Engineer: The target is an AsnC family transcriptional regulator from Chloroflexota: MVAAYILIDISIDVDEPVALAAIRAVPGVQQAHLVVGPNDCIAYLEVDSQQQAMDVLKTIRAIKGVLRTDMRSAAEL

The starting binder is a nanobody: QVQLVESGGGLVQPGGSLRLSCVASGFTSSGVSYSAMGWFRQAPGKEREGLSRIKYGGGDYTSYSDSVKGRFTISRDNAKNTVYLQMNSLKPEDTAVYYCARWGLPAGTPDYSKYWGQGTQVTVSS

Modelled complex:
């Protein structure tokens, strides 16, 4: 299992809650929220492989209004 | 009922300045964990474009489009339920109807709420 957080910047040209709904619909995304901070949205994902994590990231990048993504892999302690 | 009212538009020469105001009424802050307001504009024959956004819920976070960054400043006065857009170094390309919007996720509802004002005309002409 690969777990990661994705920090997401959303264009001011799009409806943030519509972008959020699209992010939440991506297979592998367990939860996502609009946030107040330097980023606009944080998503949490769980997948079976690093390739699947990259596929989730690519899918999120294709959503209208997603400007930037920054994936932070979870460290197992 | 919820309402957004823009004001401060008008005619100005290139290089000039205007300050737009957006007064919000009928909105409750109770139970809302996220709220945002923003400014948009639409010129004749063009799609509406986002200019600036302010989010608040522990501090103010602002965002700007590349076309206005450095020239426009969004701010708020929470006591007056008002958001401002200070527009400096205006260009003819800034001629448009300017709209204020507010959105947030009310507590206990899955539905997104987004409200628009009626718009205020800004004309930049020599």
């Amino acid at each position: 299992m690969v777990a990661a957080y994705i920090l997401i910047d959303i264009s001011i040209d799009v409806d943030e809650p519509v972008a959020l709904a699209a992010i939440r619909a991506v297979p592998g995304v367990q939860q996502a929220h609009l946030v107040v901070g330097p980023n606009d949205c944080i998503a949490y994902l769980e997948v079976d492989s690093q390739q699947q994590a990259m596929d989730v990231l690519k899918t999120i990048r294709a959503i209208k209004g997603v400007l930037r993504t920054d994936m932070r892999s979870a460290a197992e302690l | 009922q919820v309402q957004l009212v823009e004001s401060g538009g008008g005619l100005v020469q290139p290089g000039g300045s205007l300050r737009l105001s957006c007064v919000a009424s009928g909105f409750t802050s109770s139970g809302v964990s996220y709220s945002a307001m923003g400014w948009f504009r639409q010129a004749p024959g063009k799609e509406r474009e986002g200019l600036s956004r302010i989010k608040y819920g522990g501090g103010d976070y602002t965002s700007y489009s590349d076309s206005v960054k450095g020239r426009f400043t969004i701010s708020r006065d929470n006591a007056k339920n008002t958001v401002y857009l200070q527009m400096n170094s205006l260009k003819p390309e800034d001629t448009a109807v300017y709209y204020c919007a507010r959105w947030g996720l009310p507590a206990g509802t899955p539905d997104y709420s987004k409200y628009w004002g009626q718009g205020t005309q800004v004309t930049v002409s020599s």

How does it sit, with each chain numbered sequentially?

Analyst: Every structure and binding outcome here is a computed prediction, not a measurement. The binder's CDR2 residues Arg53 and Lys55 form salt bridges with target Glu16 and Asp40. Its Tyr34 and Tyr61 cover the target's Leu34 to Pro38 stretch, while CDR3 meets target Asp15, Glu16 and Pro17. This design is the current lead.

Engineer: Binder Tyr34 hydrogen-bonds to target Glu16 and touches Leu34 through Val36, Tyr61 covers target Val36 through Pro38, and Tyr112 meets target Pro17. Is binding lost with Y34W/Y61L/Y112M?

Analyst: Yes, predicted binding declines sharply. No reliable pose emerges, and the three replacements' effects cannot be separated.

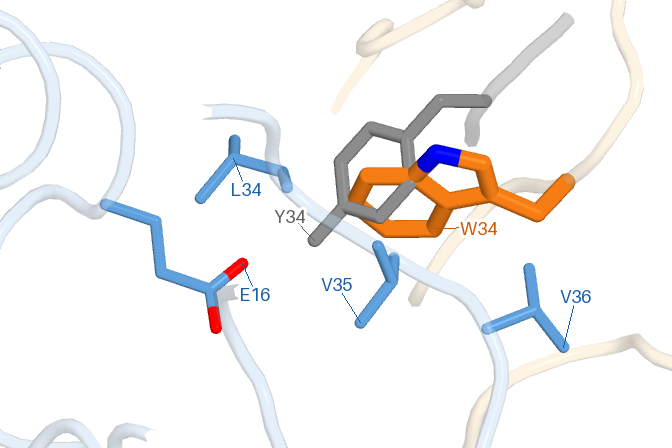
Y34W near target Glu16 and Leu34 through Val36, with the old side chain gray, the new orange and target residues blue. Throughout, dashed lines are the polar contacts of just the one model drawn; the text follows the consensus of the predictions, so the two can differ.

Engineer: Would you expect Y112V alone, at that contact with target Pro17, to help engagement?

Analyst: No, modelled engagement seems unaffected, so the current lead stays. Valine still reaches Pro17, suggesting a small nonpolar side chain suffices there.

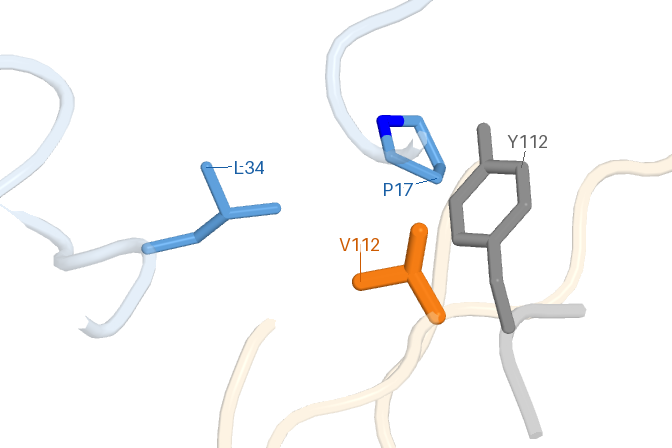
Y112V near target Pro17 and Leu34, with the old binder overlaid on the new pose.

Engineer: Y61Q replaces the ring lying across target Val36, Gly37 and Pro38. Stronger or weaker?

Analyst: Weaker, by prediction, with no dependable pose. Flexible, polar glutamine probably cannot cover that loop as a flat ring does.

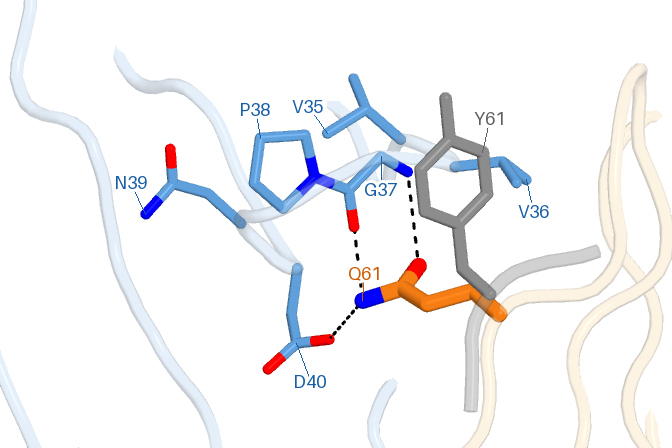
Y61Q beside target Val35 through Asp40.

Engineer: What happens to affinity when Y61N replaces the same ring?

Analyst: Predicted affinity falls. The pose is again uncertain, and this shorter amide likely shares glutamine's shortcoming.

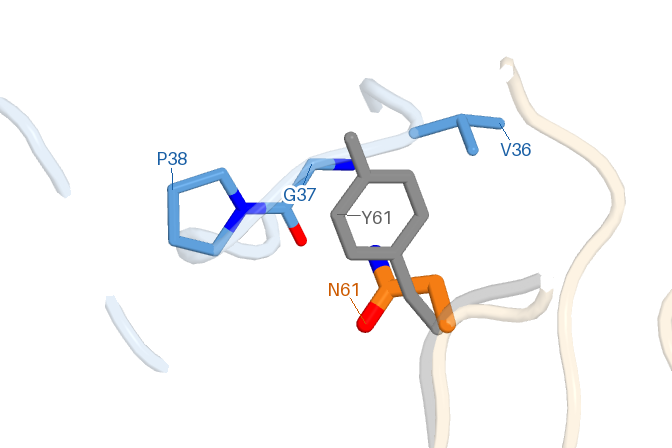
Y61N overlaid on the earlier pose, beside target Val36, Gly37 and Pro38.

Engineer: Binder Lys55 pairs with target Glu16 and Asp40 and touches Val36, while Tyr112 meets target Pro17. Is binding lost with K55I/Y112N?

Analyst: Yes, computed binding declines steeply, leaving no trustworthy pose. Removing a positive charge beside two acids is a plausible cause, though neither replacement is isolated.

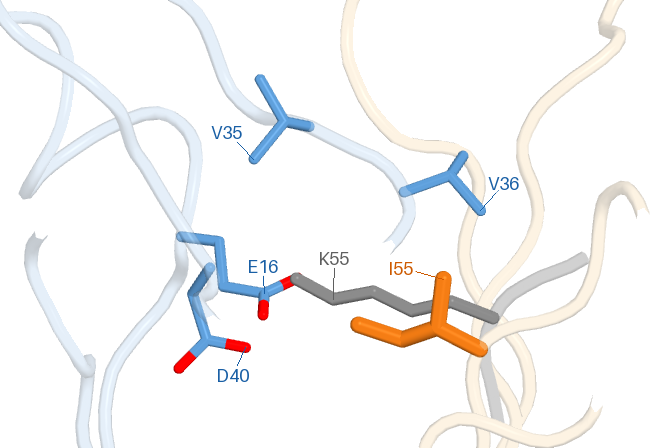
K55I near target Glu16, Val35, Val36 and Asp40.

Engineer: Gly104 and Thr109 in CDR3 make no consistent target contact. Would you expect G104N/T109S to help?

Analyst: Yes, it is predicted to help, and this variant becomes the current lead. Neither new residue holds a target contact, so contacts don't explain the gain.

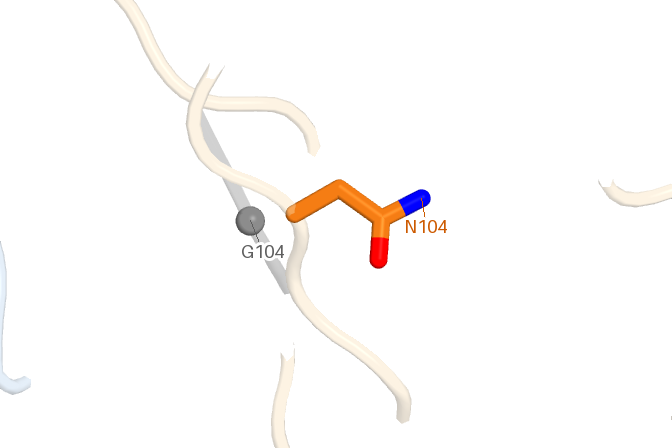
G104N, with no target residue close enough to draw.

Engineer: Lys114 in CDR3 forms a salt bridge with target Asp15. Would you call K114R stronger or weaker?

Analyst: Weaker, in the prediction. Arginine keeps the bridge, so charge pairing alone doesn't account for it.

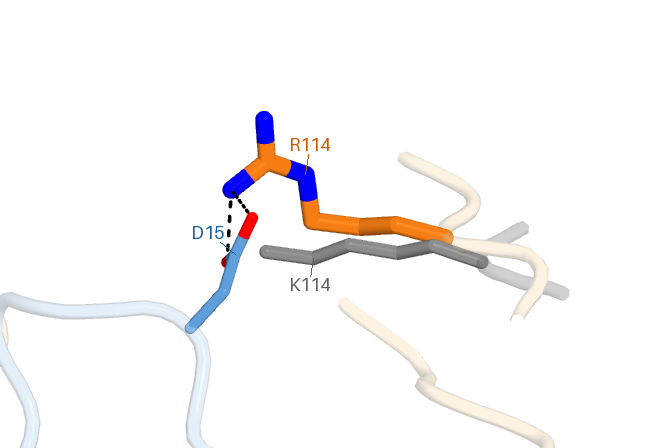
K114R beside target Asp15.

Engineer: Binder Leu105 touches target Leu34, Pro106 has no regular partner, and Lys114 pairs with target Asp15. What happens to affinity with L105I/P106R/K114E?

Analyst: Modelled affinity falls. Ile105 spans target Leu34 through Val36, Arg106 stays free, and binder Lys55 and Trp103 gain packing. However, Glu114 probably repels target Asp15, and hydrogen bonds from binder Tyr34 and Gly50 to target Glu16 and Asp13 disappear. The blame may be shared.

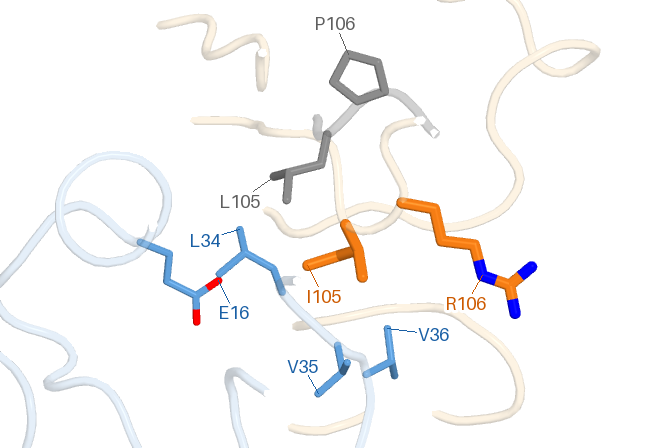
L105I and P106R near target Glu16 and Leu34 through Val36, with the old binder overlaid on the new pose.

Engineer: In the current lead, Trp103 has no lasting contact and Leu105 rests against target Leu34. Is binding lost with W103S/L105I?

Analyst: Yes, predicted binding declines. Ser103 only grazes target Glu16, and Ile105 keeps the Leu34 contact. Tryptophan's bulk may support CDR3, but contacts leave the cause open.

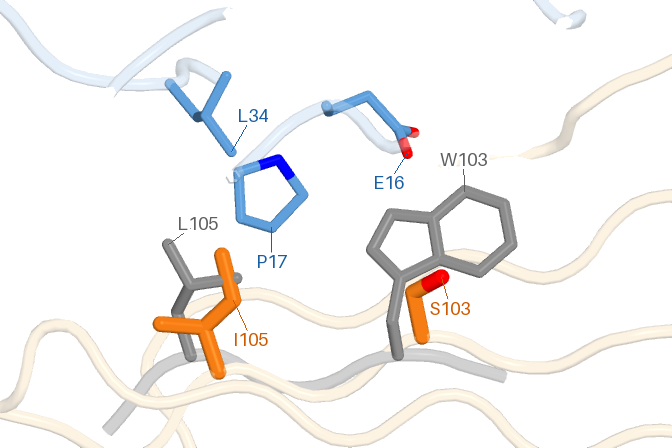
W103S and L105I near target Glu16, Pro17 and Leu34.

Engineer: Ser30 in CDR1 has no stable target partner. Would you expect S30E to help?

Analyst: No, predicted engagement is about the same, and it isn't carried forward. Binder Lys55 gains contact with target Val36, but Glu30 stays off the interface, probably why its charge matters little.

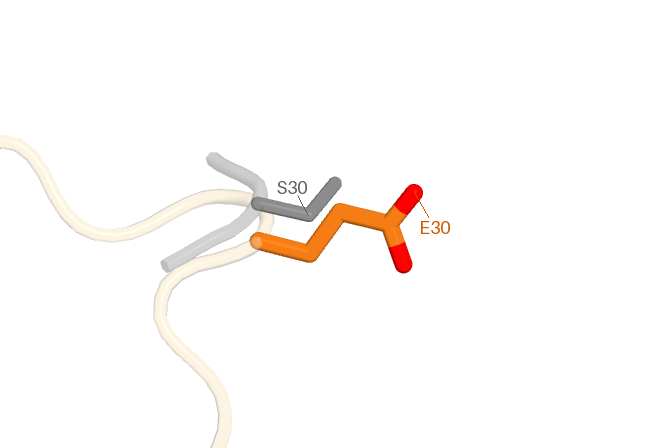
S30E, with no target residue close enough to draw.

Engineer: Binder Tyr61 covers target Val36 through Pro38, and Tyr112 now hydrogen-bonds to target Asp15 besides touching Pro17. Is Y61L/Y112A stronger or weaker?

Analyst: Much weaker, as modelled, with no credible pose. Losing both rings probably strips packing from two separate patches.

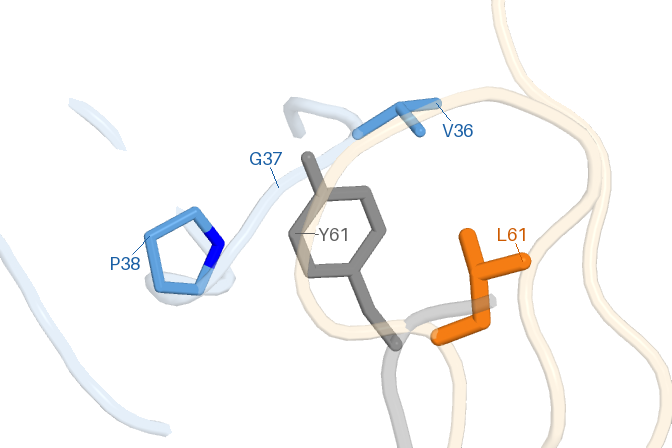
Y61L beside target Val36, Gly37 and Pro38.

Engineer: Binder Arg53 hydrogen-bonds to the target backbone at Ile10 and Ser11, lies against Ile12 and Glu16, and pairs with Glu16 and Asp40. What happens to affinity with R53S?

Analyst: Computed affinity falls. Serine merely brushes Ile12, apparently too short for the backbone bonds and lacking the charge for the acids.

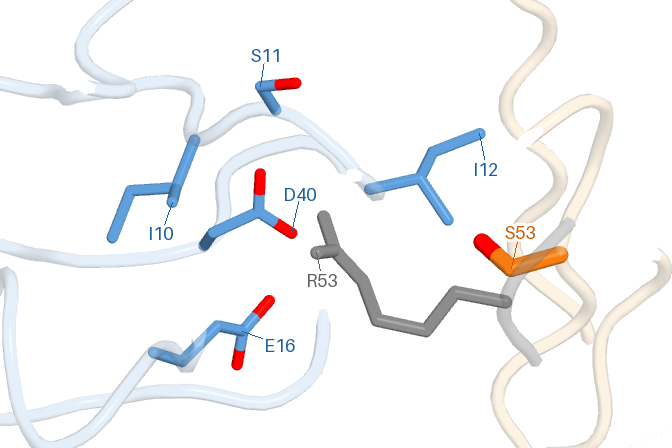
R53S among target Ile10, Ser11, Ile12, Glu16 and Asp40.

Engineer: Is binding lost with Y112W, replacing the tyrosine that bonds to target Asp15 and touches Pro17?

Analyst: No, predicted binding improves, making this the current lead. Tryptophan gives up the hydrogen bond but rests against both residues. Since valine roughly matched tyrosine earlier, the hydroxyl seems dispensable, while a broader ring probably adds useful surface.

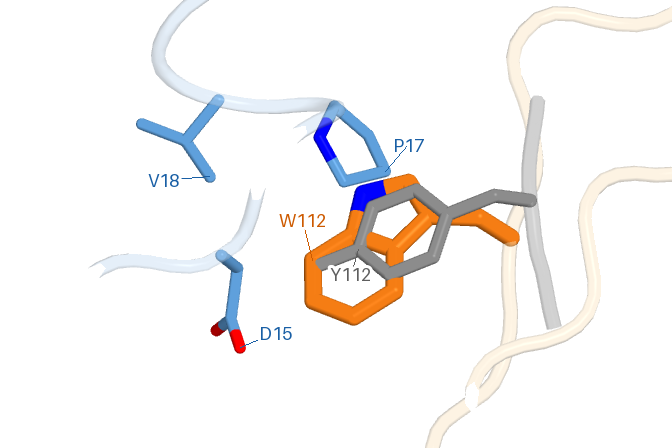
Y112W beside target Asp15, Pro17 and Val18.

Engineer: Binder Lys114 still pairs with target Asp15. Would you expect K114R to help in this background?

Analyst: No, it is expected to hinder engagement again. Arginine keeps the bridge and even adds packing against Asp15, so the preference for lysine remains unexplained.

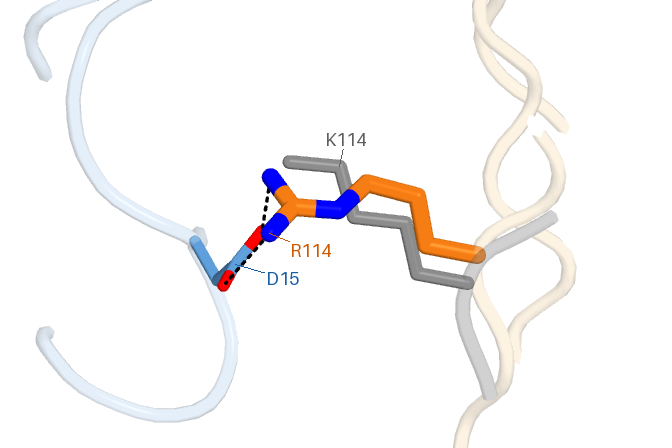
K114R beside target Asp15.

Engineer: Binder Arg53 holds its polar network, Tyr56 skims target Val36, and Trp103 now hydrogen-bonds to target Asp15. Is R53A/Y56A/W103Y stronger or weaker?

Analyst: Far weaker, by prediction, and it cannot be placed reliably. Given R53S, losing arginine likely contributes, though the other replacements may too.

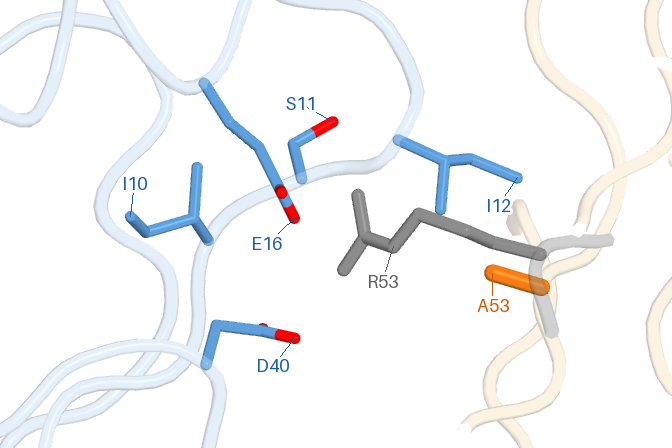
R53A among target Ile10, Ser11, Ile12, Glu16 and Asp40.

Engineer: What happens to affinity when R53V replaces the arginine linking target Ile10 through Ile12 with Glu16 and Asp40?

Analyst: Predicted affinity falls. Valine retains only the Ile12 contact, and binder Ser63 loses its own contact there. Nonpolar packing apparently cannot replace the polar network.

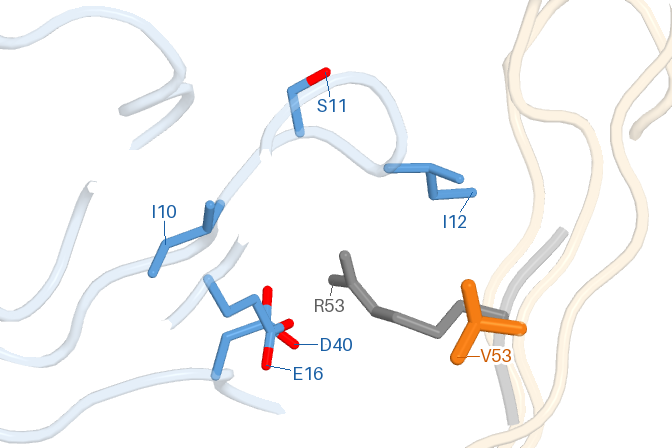
R53V among target Ile10, Ser11, Ile12, Glu16 and Asp40.

Engineer: Is binding lost with R53H, within that same network?

Analyst: Yes, modelled binding declines greatly, with no convincing pose. Histidine is shorter and mostly neutral, and its rigid ring may fit worse than serine or valine.

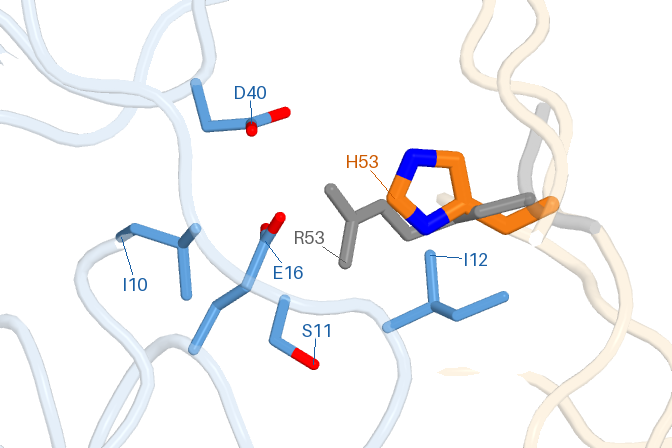
R53H among target Ile10, Ser11, Ile12, Glu16 and Asp40.

Engineer: In CDR3, Leu105 now only grazes target Leu34, while Ser109 and Pro110 lack consistent partners. Would you expect L105I/S109T/P110D to help?

Analyst: Yes, it is predicted to help and becomes the current lead. Ile105 meets target Pro17, the restored Thr109 reaches target Leu20, and Asp110 stays free. Binder Lys55 gains packing with target Val36, while Arg53 loses packing with target Glu16 but keeps the salt bridge. Better coverage of the target helix may be responsible, but no single replacement earns the credit, and L105I also appears in two poorer variants.

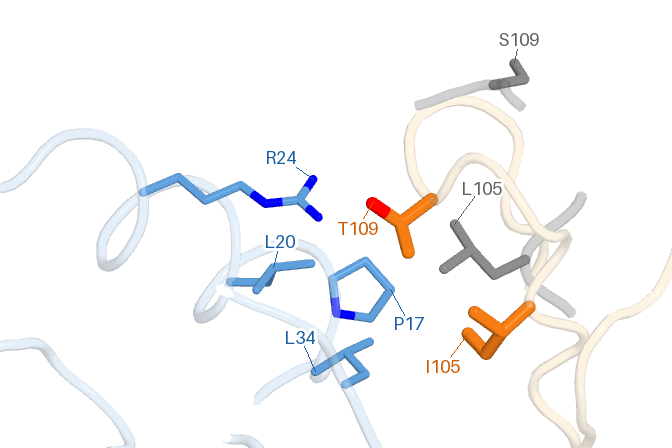
L105I and S109T near target Pro17, Leu20, Arg24 and Leu34.

Engineer: Which design ranks best overall?

Analyst: That one, which differs from the start by G104N/L105I/P110D/Y112W. Its predicted binding is far better than the start's, with moderate confidence in the interface.

Its sequence is: QVQLVESGGGLVQPGGSLRLSCVASGFTSSGVSYSAMGWFRQAPGKEREGLSRIKYGGGDYTSYSDSVKGRFTISRDNAKNTVYLQMNSLKPEDTAVYYCARWNIPAGTDDWSKYWGQGTQVTVSS

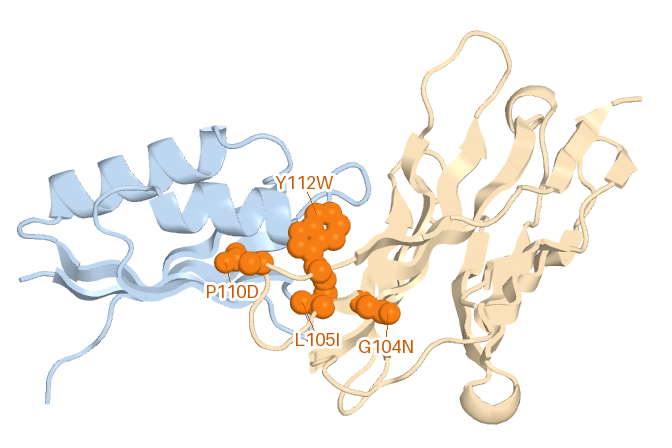
The final complex, target pale blue and binder pale orange, with side chains that differ from the start as orange spheres.

Engineer: What does this target want from a binder?

Analyst: The predictions favor long, positive side chains facing its acids: Arg53 and probably Lys55 at target Glu16 and Asp40, and lysine at 114 for target Asp15. They favor Tyr61 across the target's Val36 to Pro38 loop and tryptophan at 112 over target Asp15 and Pro17. Binder Tyr34 links target Glu16 with Leu34 and Val36, and Ile105 and Thr109 cover target Pro17 and Leu20, though these positions, like Asn104 and Asp110, are judged only in combinations.

They disfavor short or neutral side chains at 53, amides at 61, arginine and probably glutamate at 114, and replacing several interface tyrosines at once.